Client: The target is major sperm protein from Trichuris, with this sequence: MSASKGFGLLLVPTESLVIEGKAADTVEVQLVLKNSNDNIRLAYKVKPASPSLIRTQPVIGILEPQQSAVVTVRRMPYDPEQYSGNVTKLLVMSLPISGKVSEPKVFWATTEKEPVKNRISIKIVQT

The starting design is a helical minibinder of 63 residues: SEYQLEQYRELFSLFMPPREARRVYRQFRRLLKKASPRSARILFRLAVAAALEFDRRRARRSQ

Computed backbone of the complex, before any changes:
């Protein structure tokens, strides 16, 4: 198993995600995050490179040690004539946090620390 | 497809011991062979739910 570098956040899939469907449809797939640490809490934030095409829910969160979360990755309907590319990216950022942090929105708004970034390529397959 | 099968392998390996991961993988592989594209997306969602439930049960036993 090849773990991502940084603070112990594991992703499934690790590097690439394929979304197949008709351009006019909304298509949802899943990204699974796991905090592999025994004693370290992690905050995460998910940032699509093309936010009009790719949206995620949740966008931010906190993973306790060994906790997992499912991020729904939604590919929005699009006009194939306006979009010439078939690849975009999803950035998953993470940082360790103290036990007193309870609000991921406040943490991400106020932190000055540089997060570990895990990039996932998204391949768009029109059917 | 082969990329779909690899996603199942990664998923189950993350949450289950090797013997259990192999058993559950083979069950989902059989279902995936008969699945339409729409059914395949639903099937993976179910696989994720199963993996998380297995992990939750393991966490309760280790309290």
């Amino acid at each position: 198993m090849s773990a991502s570098k940084g603070f112990g956040l594991l992703l499934v899939p690790t590097e690439s995600l394929v979304i197949e469907g008709k351009a006019a449809d909304t298509v949802e797939v899943q990204l699974v995050l796991k905090n592999s640490n025994d004693n370290i809490r992690l905050a995460y934030k998910v940032k699509p490179a093309s936010p009009s095409l790719i949206r995620t829910q949740p966008v931010i969160g906190i993973l306790e040690p060994q906790q997992s979360a499912v991020v729904t990755v939604r590919r929005m309907p699009y006009d194939p004539e306006q979009y010439s590319g078939n690849v975009t990216k999803l950035l998953v950022m993470s940082l360790p946090i103290s036990g007193k942090v309870s609000e991921p929105k406040v943490f991400w708004a106020t932190t000055e620390k540089e997060p570990v970034k895990n990039r996932i390529s998204i391949k768009i397959v029109q059917t | 497809s082969e990329y779909q099968l690899e996603q199942y392998r990664e998923l189950f390996s993350l949450f289950m011991p090797p013997r259990e991961a192999r058993r559950v993988y083979r069950q989902f592989r059989r279902l995936l062979k008969k699945a339409s594209p729409r059914s395949a997306r639903i099937l993976f969602r179910l696989a994720v739910a199963a993996a998380l439930e297995f992990d939750r049960r393991r966490a309760r036993r280790s309290q």

Where is the site?

Consultant: Mostly on the target's strands, where hydrophobic Leu10, Val12, Val18 and Val32 mix with polar Gln30, Lys34 and Ser68. All structures and outcomes here are model predictions, with nothing measured.

Client: The first trial is D55F. In binder helix 3, Asp55 forms a salt bridge with target Lys34.

Consultant: It scores below the starting design, which remains the current lead. The complex has no reliable predicted arrangement. A bulky ring probably suits this spot beside a lysine less well than a small acid does.

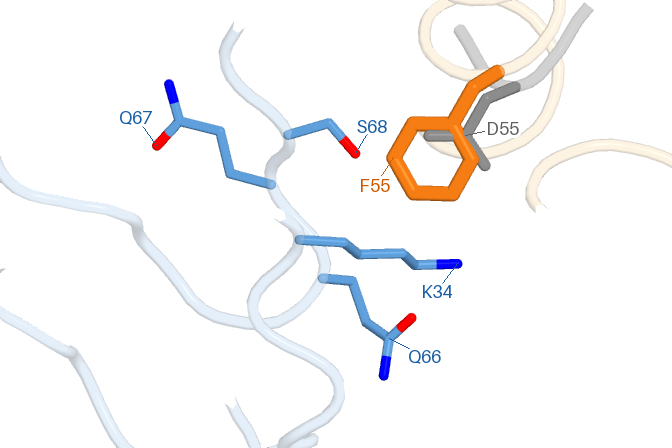
D55F near target Lys34, Gln66, Gln67 and Ser68, with the old side chain gray, the new one orange and target residues blue. Here and below, any dashes link polar atoms that lie close in one sampled model; some don't hold up in repeat predictions, and the text doesn't count them.

Client: What about V24Q? Val24, in helix 2, has no consistent contact with the target.

Consultant: That scores far above the start and becomes the current lead. Gln24 also stays out of steady contact, so the contacts don't explain the gain.

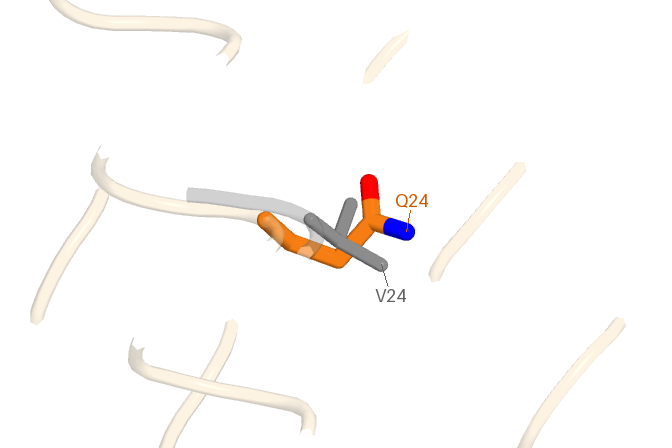
V24Q, with no target residue close enough to draw.

Client: Next come L14F, F15R and D55E together. In helix 1, Leu14 rests against target Leu10, Val12 and Lys34, and Phe15 against target Val32, Lys34 and Ser68. Asp55 has its salt bridge.

Consultant: The combination scores far below the current lead and cannot be placed confidently. Burying arginine against target Val32 may be costly, but no single substitution can be blamed.

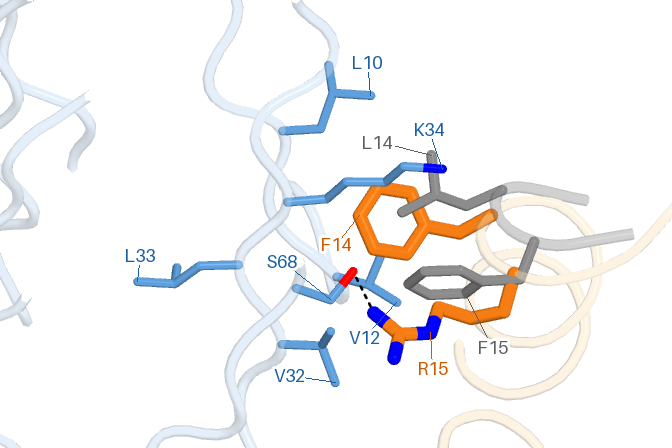
L14F and F15R beside target Leu10, Val12, Val32, Leu33, Lys34 and Ser68.

Client: And K33P? The binder's Lys33, in helix 2, makes no lasting target contact.

Consultant: It scores above the current lead and is kept. Pro33 makes none either. Proline restricts the backbone, so it may influence the binder's shape, though that is conjecture.

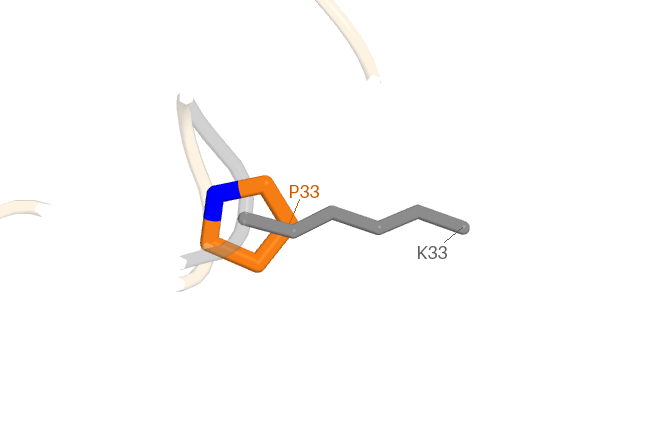
K33P, with no target residue near enough to show.

Client: Helix 3 now takes R38E, V48I and A59R. Val48 lies against target Val32, while Arg38 and Ala59 have no regular target partner.

Consultant: This trial scores above the current lead, and all three carry forward. Ile48 reaches target Gln30 as well as Val32, Arg59 grazes target Gln66, and Glu38 finds no steady partner. The larger isoleucine may fill the interface better, but its contribution isn't isolated.

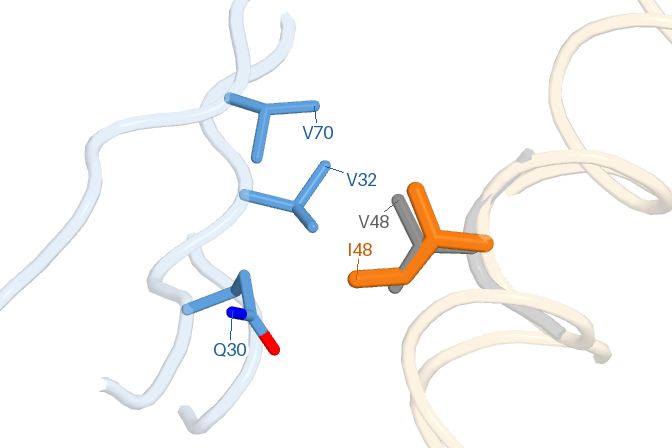
V48I with target Gln30, Val32 and Val70.

Client: How do Y3Q, R41K and F44V fare? Tyr3, in helix 1, sits on target Leu17 and Val18 and hydrogen-bonds to the Val18 backbone. In helix 3, Arg41 bonds to the backbone of target Glu20 and leans on Val27, while Phe44 brushes target Gln30.

Consultant: They score far below the current lead, with no dependable placement on the target. Losing two aromatic rings and arginine's branched tip plausibly removes too much support, though their shares are unknown.

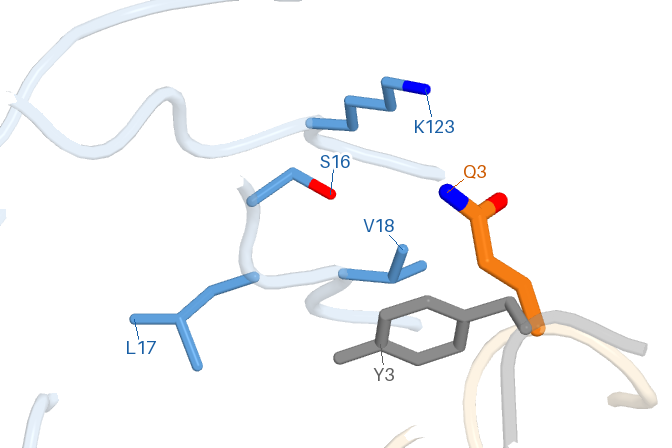
Y3Q near target Ser16, Leu17, Val18 and Lys123.

Client: What does R41I do alone, given Arg41's contacts with target Glu20 and Val27?

Consultant: The design scores below the current lead. Ile41 only skims target Val27 and Glu28, and its side chain cannot hydrogen-bond. A new salt bridge from binder Arg45 to target Glu28 apparently fails to replace Arg41's reach and backbone bond.

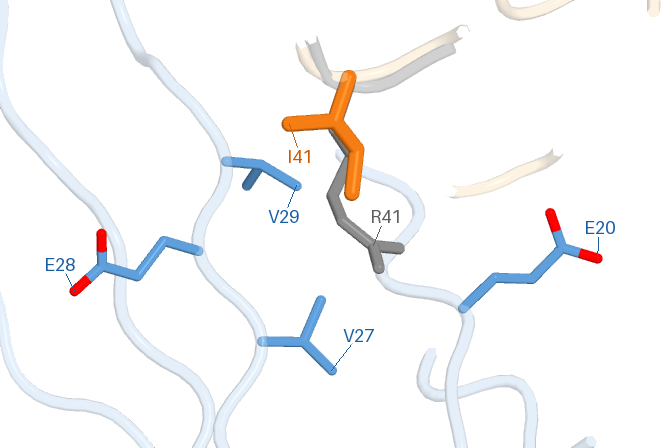
R41I with target Glu20, Val27, Glu28 and Val29.

Client: Then there is R58K. Arg58, in helix 3, puts its positive charge near target Lys34.

Consultant: It scores about level with the current lead and isn't adopted. Lys58 has no persistent target contact. It is still positive, so any relief from repulsion may be small.

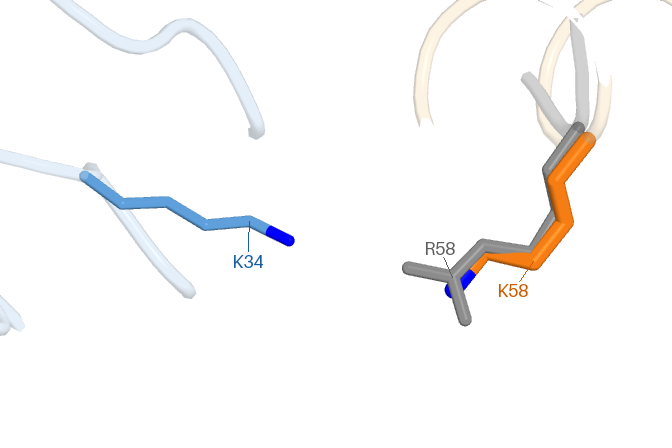
R58K and target Lys34.

Client: Y3L replaces the tyrosine that covers target Leu17 and Val18 and bonds to the latter's backbone.

Consultant: The two designs score about the same, so Tyr3 stays. Leu3 retains only the packing against target Val18. Elsewhere, binder Gln7 meets target Pro13, binder Leu14 gains a backbone hydrogen bond to target Lys34, and Asp55 loses its salt bridge. Hydrophobic contact may suffice at position 3, or these shifts may compensate.

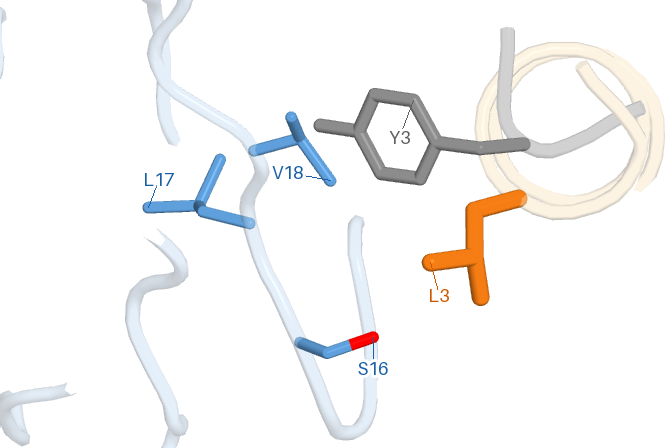
Y3L beside target Ser16, Leu17 and Val18.

Client: What of F44S, where Phe44 only lightly touches target Gln30?

Consultant: It scores below the current lead. Ser44 loses that touch, although binder Gln7 and Leu11 settle against target Pro13 and Val12, respectively. The contacts explain little; perhaps the ring supports the binder's own helices.

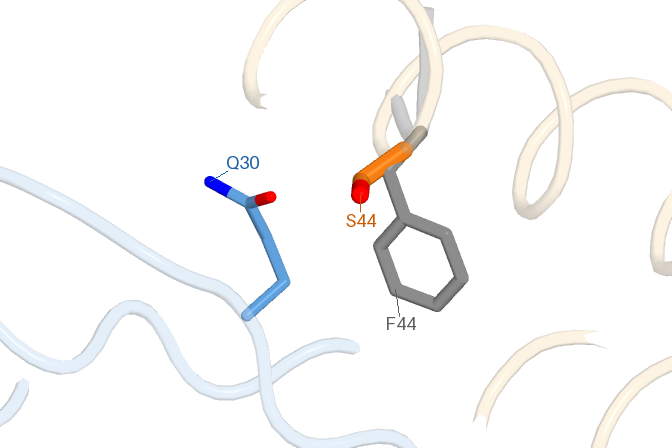
F44S with target Gln30.

Client: Another trial combines Y3W, Q7W and D55Q. Tyr3 covers target Leu17 and Val18, Gln7 in the same helix grazes target Val12, Pro13 and Leu17, and Asp55 pairs with target Lys34.

Consultant: Together they score far below the current lead. Trp3 meets target Val18 without the backbone bond, and Trp7 lies on target Val12 and Pro13. Gln55 hydrogen-bonds to target Lys34 and the Gln66 backbone, and binder Arg58 is no longer near that lysine. Added bulk or the lost charge could be responsible.

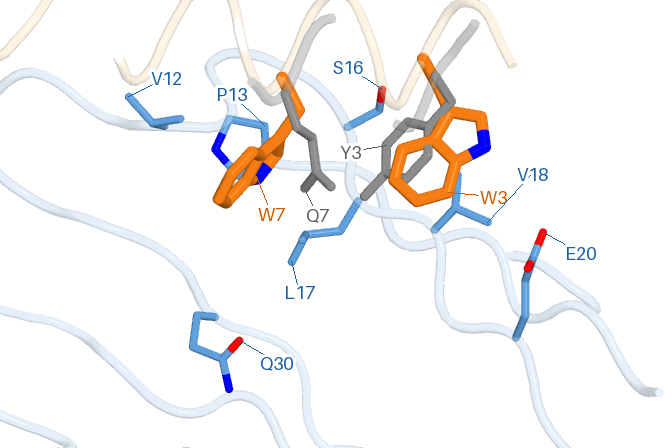
Y3W and Q7W among target Val12, Pro13, Leu17 and Val18.

Client: And L52R? Leu52, in helix 3, makes glancing contact with target Ser68 and Val70.

Consultant: It scores roughly even with the current lead, which stands. Arg52 hydrogen-bonds to the side chain and backbone of target Ser68 and rests on Val70, while binder Arg59 closes on target Gln66. The cost of taking arginine out of water may cancel those gains.

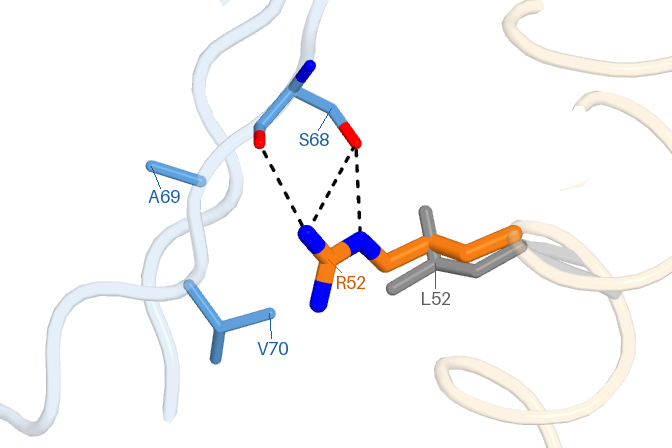
L52R near target Ser68, Ala69 and Val70.

Client: R59D reverses the charge of Arg59, which just reaches target Gln66.

Consultant: That one scores below the current lead. Asp59 holds no steady target contact. Its shorter reach or weaker helix preference might matter, since the lost contact is so light.

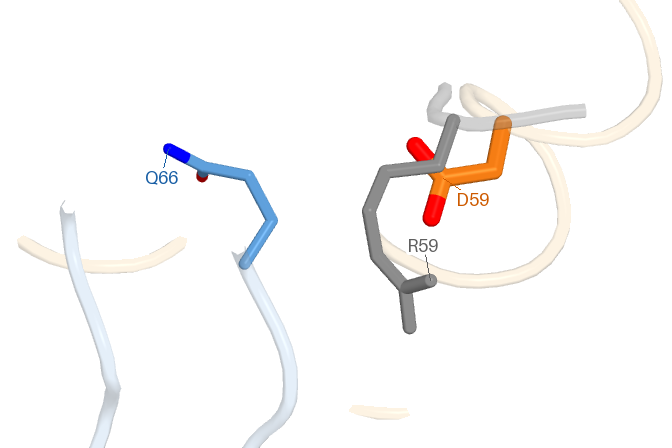
R59D and target Gln66.

Client: What happens with L14R? Leu14 nestles against target Leu10, Val12 and Lys34.

Consultant: The substitution scores below the current lead. Arg14 keeps target Leu10 and Val12 and hydrogen-bonds to target Thr14, but leaves Lys34. Binder Glu10 and Arg59 gain packing with target Pro13 and Gln66, respectively. A positive charge probably fits poorly on a hydrophobic patch bordered by lysine.

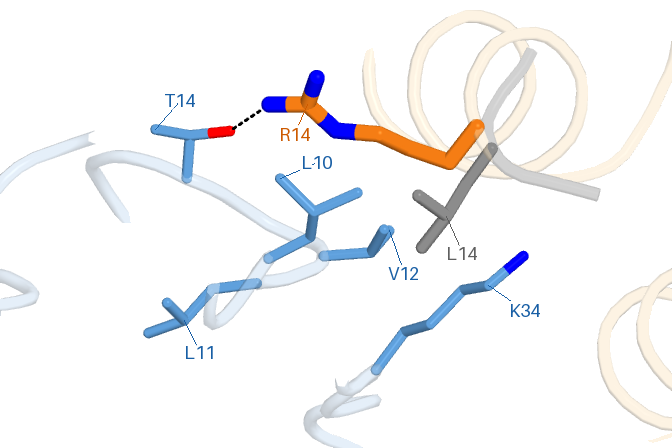
L14R with target Leu10, Leu11, Val12, Thr14 and Lys34.

Client: E10D shortens Glu10 in helix 1, which touches target Val12 and hydrogen-bonds to the Thr14 backbone.

Consultant: It scores on a par with the current lead and isn't kept. Asp10 still touches target Val12 but lacks the bond, which therefore seems dispensable. Binder Leu14 leaves Val12 and gains a backbone bond to target Lys34, while Asp55's salt bridge disappears.

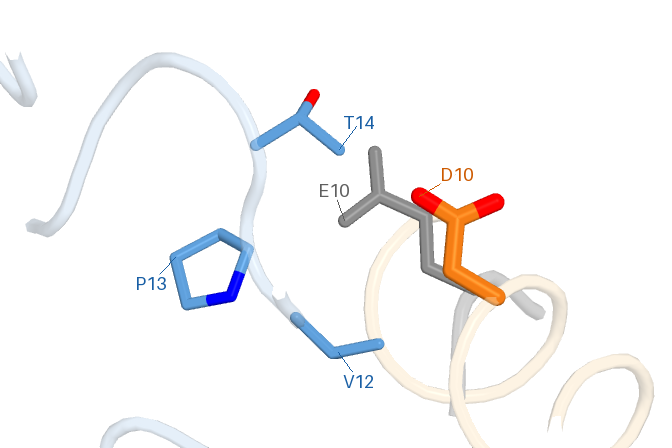
E10D beside target Val12, Pro13 and Thr14.

Client: How about D55Y, in place of the aspartate paired with target Lys34?

Consultant: It scores below the current lead. Tyr55 lies along target Lys34 and hydrogen-bonds to it and to Gln66. Binder Gln7 and Arg41 gain packing with target Pro13 and Val29, respectively, binder Leu14 gains a backbone bond to Lys34, and binder Arg58 no longer neighbors that lysine. As with phenylalanine, a neutral ring seems a poor exchange for a compact acid.

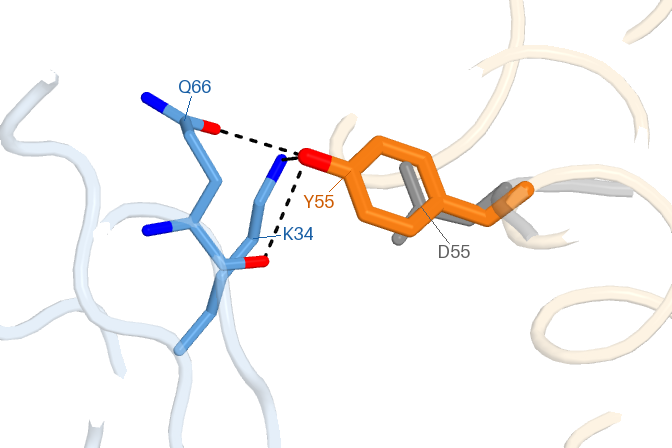
D55Y with target Lys34 and Gln66.

Client: Which design is best overall?

Consultant: The one carrying V24Q, K33P, R38E, V48I and A59R. It scores far above the start and has a confidently predicted interface. Its sequence is: SEYQLEQYRELFSLFMPPREARRQYRQFRRLLPKASPESARILFRLAIAAALEFDRRRRRRSQ

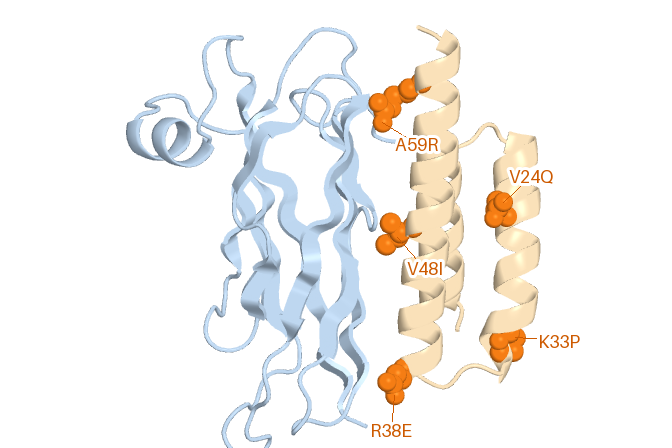
The final complex, target pale blue and binder pale orange, with side chains that differ from the start as orange spheres.

Client: So what does this target want from a binder?

Consultant: The predictions favor hydrophobic side chains across its strands: binder Leu14 on target Leu10 and Val12, binder Phe15 and Ile48 on target Val32, and tyrosine or leucine at position 3 on target Val18. Around these, they favor Arg41 reaching the backbone of target Glu20 and Asp55 near target Lys34, although some variants lose that salt bridge and score level.

They also favor Gln24, Pro33, Phe44 and Arg59, despite little or no target contact. Avoid aromatic rings at binder position 55, arginine at 14, isoleucine at 41, serine at 44 and aspartate at 59, and don't assume that extra contacts improve predicted binding.